Editing a minibinder against an addiction module antitoxin

The target is a Bacteroidota protein annotated as an addiction module antitoxin, and the sequence used here may be just one domain of it.

Target sequence: MMNEDDESQEFLYTIIPTSIYKKELKKYKKQPKKFDKIEKIVQILMEKGSEGIPFDRYPHLLTGNYKGCMECHIEPDLLLIWKQYEEEKLIILNRVGTHSELFN

The binder is a helical design of 81 residues, starting as: MSKEEVEELEKLIDAFQNMLLENPNGKATREELNAWVEKAKEALKKFTPKSKAFAIKVLADLMAMYVSPKIVKEEKEELQQ

In silico complex, binder last:
């Protein structure tokens, strides 16, 4: 192990990012603070699922076209939308972006 | 689901969304959607019955984000055949 001080985290959930999510994430490559925040939340989802998301990120269920999806606030106007299939331990990462981009 | 089934499901999800991204209005024609459903039906033949049922649920949920409820119902029924 290259880093003896780090222990492997168990990943409780399998993550499948969608092509639209990947395209939207690419826009943040040049914004390293936002990119890092997104990846840290995705790491929590991988390790713990939706229940691991801190309350101050306002995780909640959506309605409408996103019925059954969860959303949280990475920043006040930077949102992540995913869907969790608990029995199968699978998470689909659907969208990442501003409120206007995701809900127009 | 096996690793192979997860990888195949990911490919189907990517194909659906790439179909949307290749259209300038972000929507697939009904002909494009039907072609994707036929490819999905073929891929799902190698899934176990339980994994196939779950994959169909995921694919229907994906469609519901972009396609009307009537069309989702029709294509979900086709996937189940």
């Amino acid at each position: 192990m290259m880093n003896e001080d780090d222990e492997s985290q168990e990943f409780l959930y399998t993550i499948i990012p969608t092509s639209i999510y990947k395209k939207e994430l690419k826009k943040y490559k040049k914004q390293p603070k936002k990119f890092d925040k997104i990846e840290k939340i995705v790491q929590i989802l991988m390790e713990k699922g939706s229940e691991g998301i801190p309350f101050d990120r306002y995780p909640h269920l959506l309605t409408g076209n996103y019925k059954g999806c969860m959303e949280c606030h990475i920043e006040p106007d930077l949102l992540l939308i995913w869907k969790q299939y608990e029995e199968e331990k699978l998470i689909i990462l659907n969208r990442v972006g501003t409120h206007s981009e995701l809900f127009n | 689901m096996s690793k192979e089934e997860v990888e195949e499901l990911e490919k189907l999800i990517d194909a659906f969304q790439n179909m949307l991204l290749e259209n300038p209005n972000g929507k697939a024609t009904r002909e494009e959607l039907n072609a994707w459903v036929e490819k999905a039906k073929e891929a799902l033949k190698k899934f176990t019955p339980k994994s196939k049922a779950f994959a169909i649920k995921v694919l229907a949920d994906l469609m519901a984000m972009y396609v009307s409820p009537k069309i989702v119902k029709e294509e979900k029924e086709e996937l189940q055949q």

The target's site has two parts. A stretch including I16, T18, S19 and I20 meets the binder's first helix, while strands carrying K83, Y85, L90 and I92 meet its third. Every structure and change in binding described here is computed by a model, not measured. Each variant is compared with the baseline, the best design so far.

What happens to binding when the binder carries F to M at position 54 and K to E at position 57? Prediction: Binding probably stays level, and the baseline stands. On the third helix, F54 rests against the target's Y85, E88 and L90. Methionine keeps the first two, while glutamate at 57 only grazes the Y85 that lysine packed against. A flexible hydrophobic side chain seems a passable substitute for the ring.

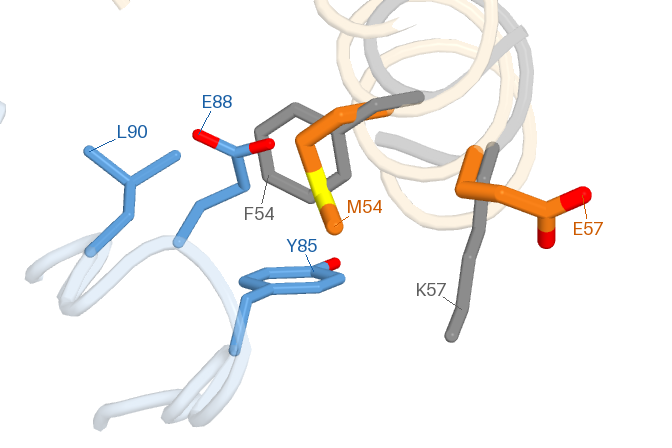
F to M at position 54 and K to E at position 57, with old side chains gray, new ones orange, and target Y85, E88 and L90 blue. In every panel, a dashed line is a polar contact in that particular model; some don't hold up in repeat predictions, and the text doesn't count them.

Quick check on D to N at position 14: gain, loss, or wash? Prediction: Gain. This first-helix aspartate hydrogen bonds to the target's S19 and forms a salt bridge with its K22. Asparagine gives up the bridge but adds a bond to the S19 backbone. Its amide can both donate and accept hydrogen bonds, which may suit this spot better than a charge. The edit joins the baseline.

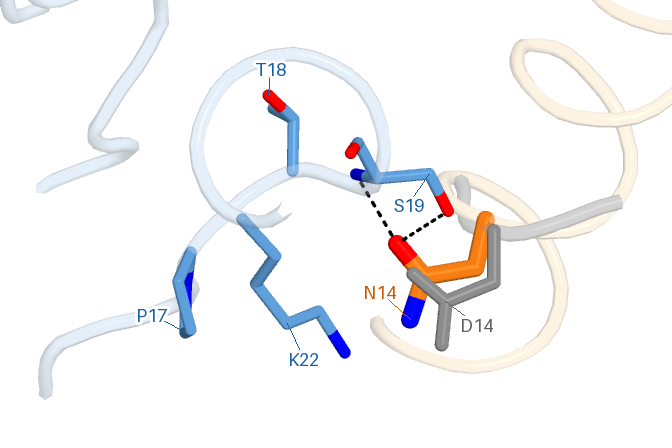
D to N at position 14, with target P17, T18, S19 and K22.

Is a variant with L to F at position 21 and F to N at position 54 at least as good as the baseline? Prediction: No, it falls far short. Leucine touches the target's S19, I20 and K23, whereas phenylalanine reaches only I20. Small, polar asparagine loses the target's Y85 and L90. Packing thins in both places, so neither edit can take sole blame.

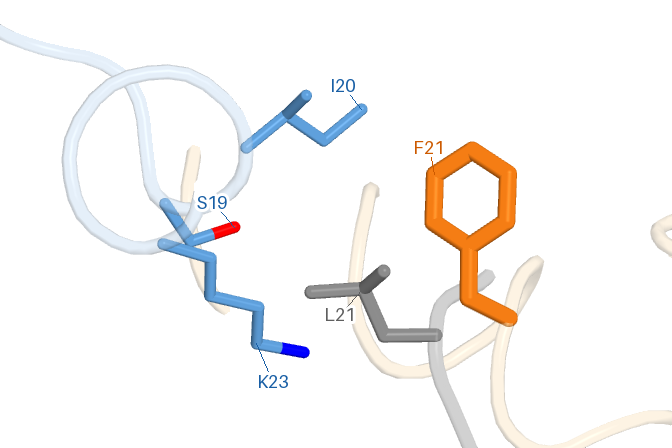
L to F at position 21, with target S19, I20 and K23.

Are N to A at position 14 and D to M at position 61 bad news for binding? Prediction: Yes, very bad news. The edits remove the groups that bond to the target's S19, K83 and Y85, a plausible cause. The variant cannot be placed reliably on the target, so its contacts are unknown.

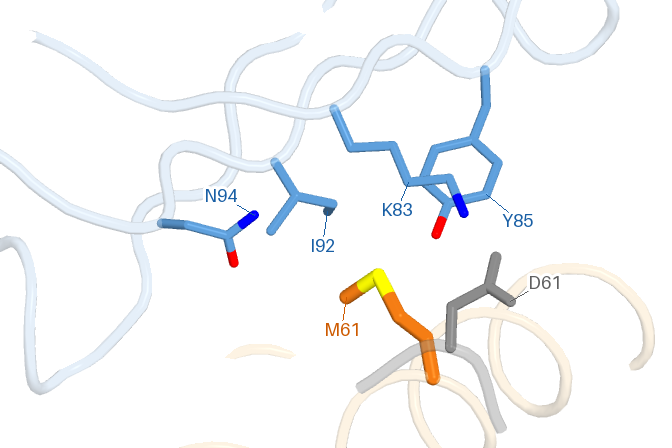
D to M at position 61, with target K83, Y85, I92 and N94.

How does binding respond to F to Y at position 54? Prediction: It probably deteriorates. Tyrosine adds only a hydroxyl, yet it loses the target's Y85 and L90 and keeps just E88. The binder's I13, M65 and Y66 also shed contacts. Perhaps accommodating the hydroxyl shifts the ring and the surrounding interface.

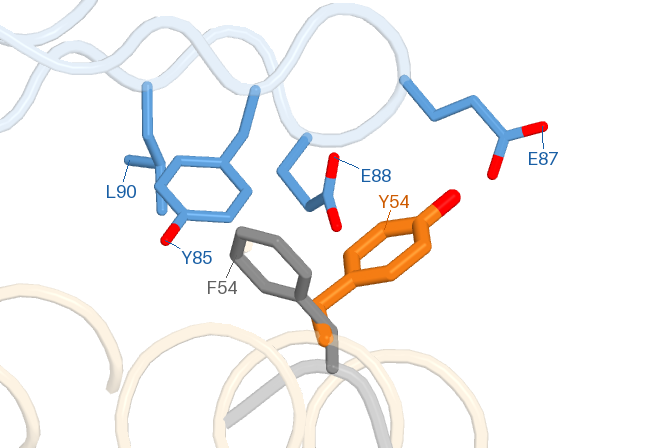
F to Y at position 54, with target Y85, E87, E88 and L90.

K to Y at position 50: gain, loss, or wash? Prediction: Wash, so lysine stays. On the third helix, it only brushes the target's E87, while tyrosine packs against neighboring E88 and hydrogen bonds to it. Extra contact at the rim evidently need not bring a benefit.

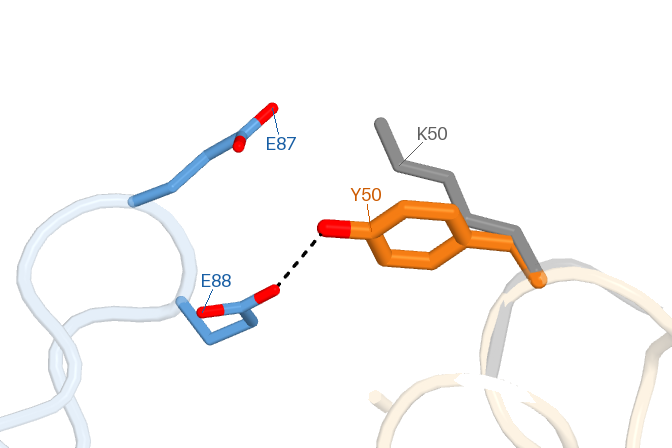
K to Y at position 50, with target E87 and E88.

With the baseline as the bar, do E to W at position 10 and F to N at position 54 clear it? Prediction: No, they fall short. Tryptophan keeps glutamate's contact with the target's I16 and extends to P17. Asparagine hydrogen bonds to the target's E88 but again loses Y85 and L90. That loss may outweigh the additions, though the edits are not tested separately.

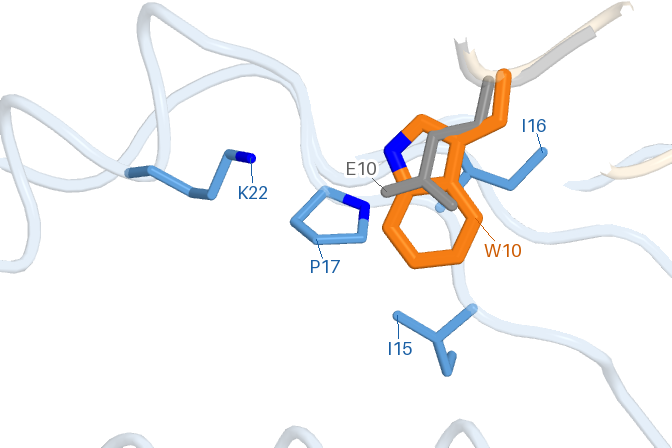
E to W at position 10, with target I15, I16, P17 and K22.

Is D to I at position 61 bad news? Prediction: Yes, and by a wide margin. From the third helix, aspartate makes a salt bridge to the target's K83 and a hydrogen bond to its Y85. Isoleucine can make neither. No dependable bound arrangement emerges, but this lone edit suggests those polar links anchor the helix.

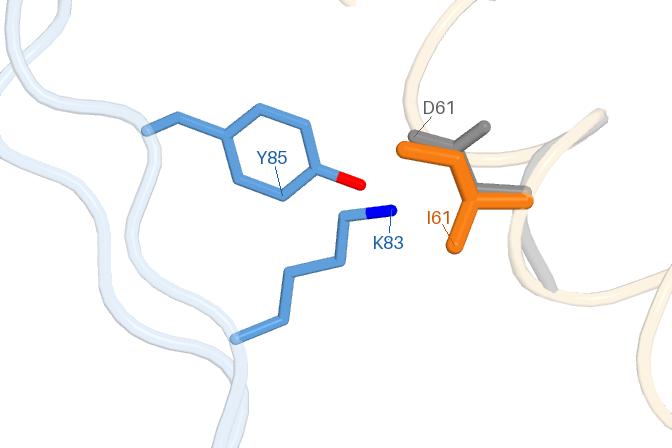
D to I at position 61, laid onto the earlier design's pose, with target K83 and Y85.

What becomes of binding with F to I at position 54 and Y to H at position 66? Prediction: It probably weakens. Isoleucine retains only E88 among phenylalanine's target partners, and histidine loses tyrosine's hold on the target's I20. A new salt bridge from binder K57 to target E88 apparently cannot compensate.

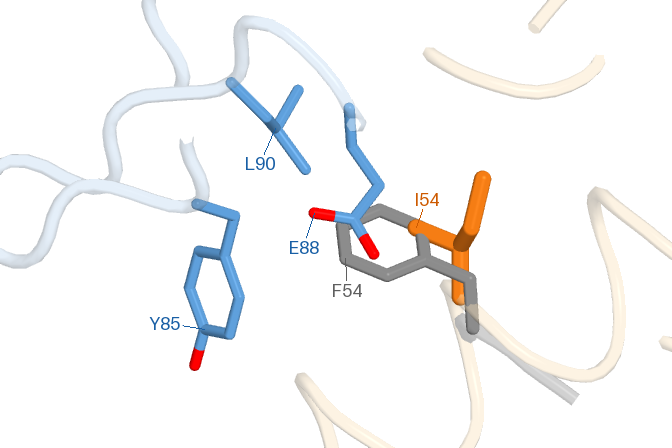
F to I at position 54, with target Y85, E88 and L90.

Is E to K at position 10 a gain, a loss, or a wash? Prediction: A wash, and the edit is not kept. Both side chains lie against the target's I16, suggesting that their carbon stems matter more here than their opposite charges.

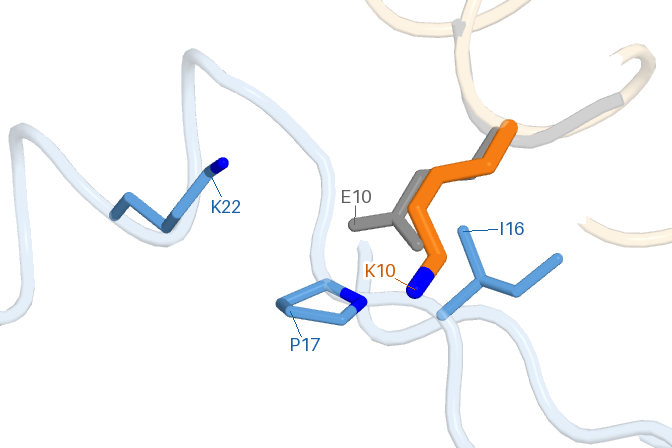
E to K at position 10, with target I16, P17 and K22.

Does V to F at position 6 measure up to the baseline? Prediction: Yes, it roughly matches it, without replacing it. Early in the first helix, valine touches the target's I16, while the larger phenylalanine reaches its L90 instead. This looks like an even trade of hydrophobic contacts.

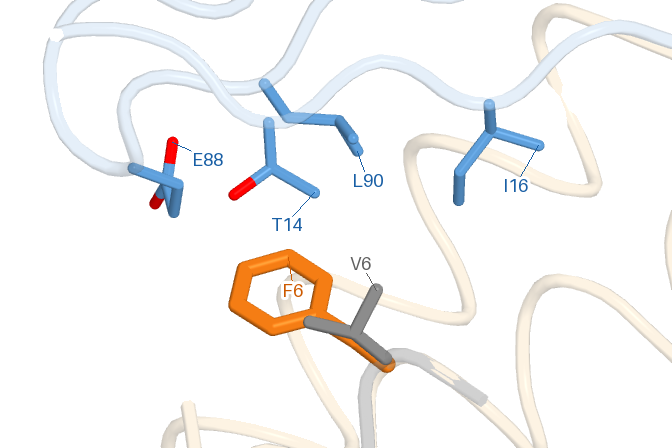
V to F at position 6, with target T14, I16, E88 and L90.

Do E to L at position 10 and I to M at position 13 spell trouble for binding? Prediction: Yes, serious trouble. Both original residues sit against the target's I16. Leucine scarcely reaches it, and methionine moves to the target's I92. Binder N18 also loses its hydrogen bond to target S19. Uncovering I16 may be costly, but the edits' shares are unclear.

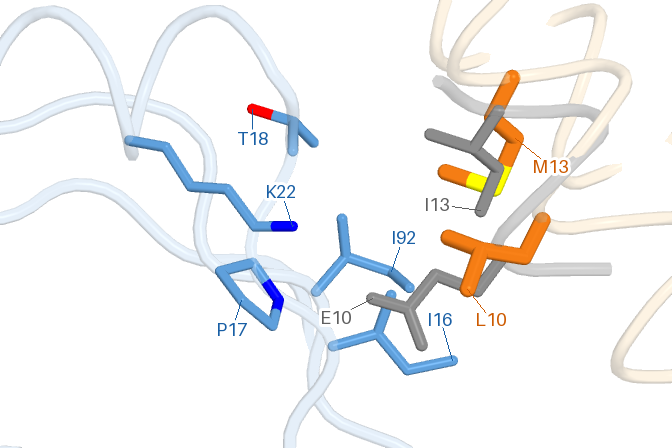
I to M at position 13 and E to L at position 10, with target I16, T18 and I92.

What happens to binding with N to Y at position 18 and F to I at position 54? Prediction: It probably deteriorates sharply. Tyrosine replaces a hydrogen bond to the target's S19 with simple packing, and binder N14 loses a bond there too. Isoleucine again misses the target's Y85 and L90. Either disruption could contribute.

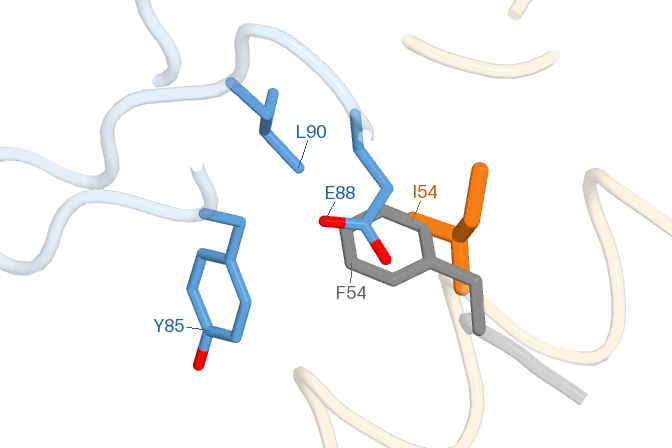
F to I at position 54, with target Y85, E88 and L90.

Quick check on Y to I at position 66: gain, loss, or wash? Prediction: A large loss. The binder's tyrosine reaches the target's I20, but the shorter isoleucine finds no lasting partner. Next door, binder M65 loses the target's own Y66 and N94. The ring may help seat this whole end of the third helix.

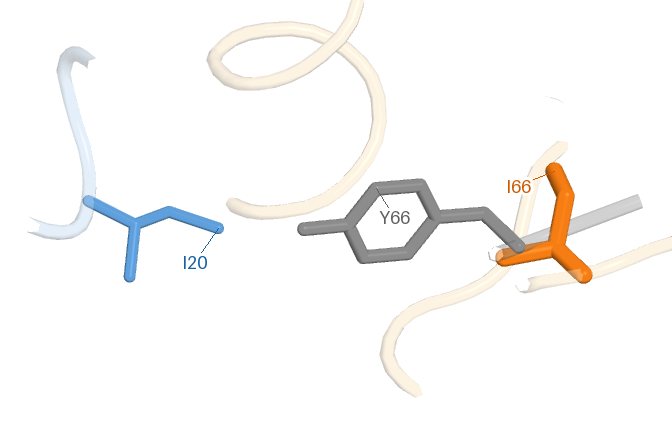
Y to I at position 66, with target I20.

Does a variant with E to A at position 10 and M to I at position 65 meet the baseline's standard? Prediction: Yes, and surpasses it. Alanine still touches the target's I16, while isoleucine keeps methionine's contact with the target's Y66 but not N94. These contacts do not explain the gain. Both edits carry forward.

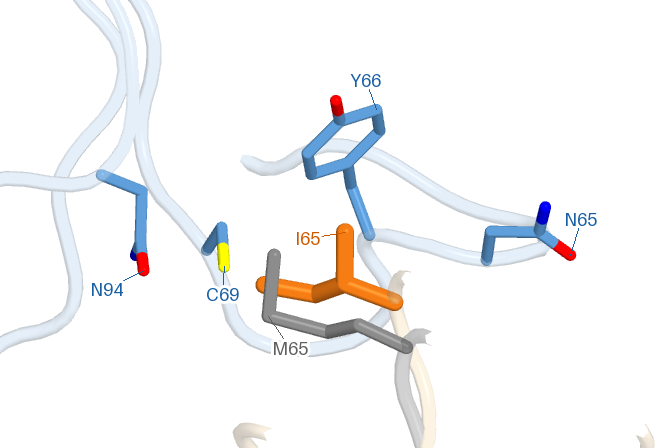
M to I at position 65, with target N65, Y66, C69 and N94.

Are Q to N at position 17 and N to D at position 18 bad news for binding? Prediction: No, they're good news, and both are kept. Asparagine at 17 preserves glutamine's packing on the target's T18, S19 and I20 and its hydrogen bonds to T18 and the I20 backbone, adding one to the S19 backbone. Aspartate at 18 maintains the bond to target S19. The shorter amide may fit better, but the credit belongs to the pair.

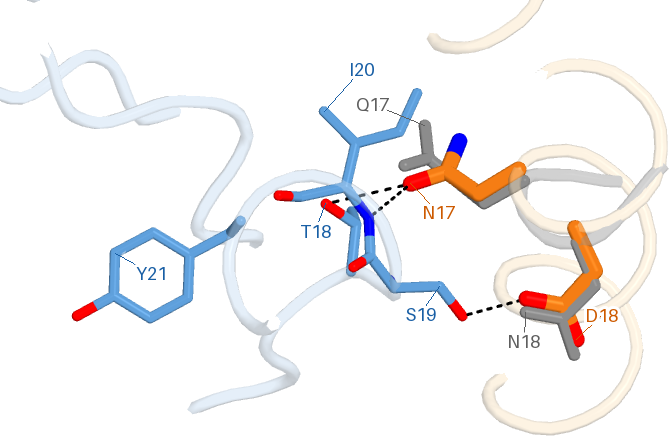
Q to N at position 17 and N to D at position 18, with target T18, S19, I20 and Y21.

That variant is the best overall. It carries A10, N14, N17, D18 and I65, has a confidently modelled interface, and is predicted to bind far better than the start.

Final sequence: MSKEEVEELAKLINAFNDMLLENPNGKATREELNAWVEKAKEALKKFTPKSKAFAIKVLADLMAIYVSPKIVKEEKEELQQ

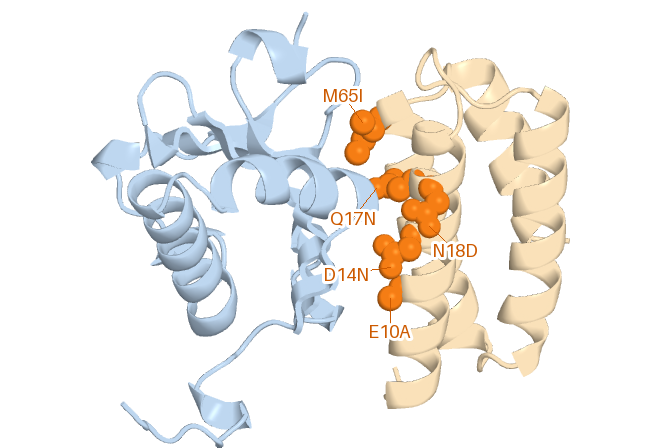
The final complex, with the target pale blue, the binder pale orange, and side chains that differ from the start as orange spheres.

On the binder's first helix, the predictions favor short hydrogen-bonding side chains, N14, N17 and D18, gathered around the target's S19 and flanked by the binder's hydrophobic I13 and L21. Position 10 can be as small as alanine, which still touches the target's I16.

On the third helix, they favor phenylalanine at 54 against the target's Y85 and L90, aspartate at 61 for its K83 and Y85, a hydrophobic residue such as isoleucine at 65 for its Y66, and tyrosine at 66 for its I20. They argue against hydrophobic replacements at 61, smaller side chains at 66, and edits at 54 that let go of the target's Y85.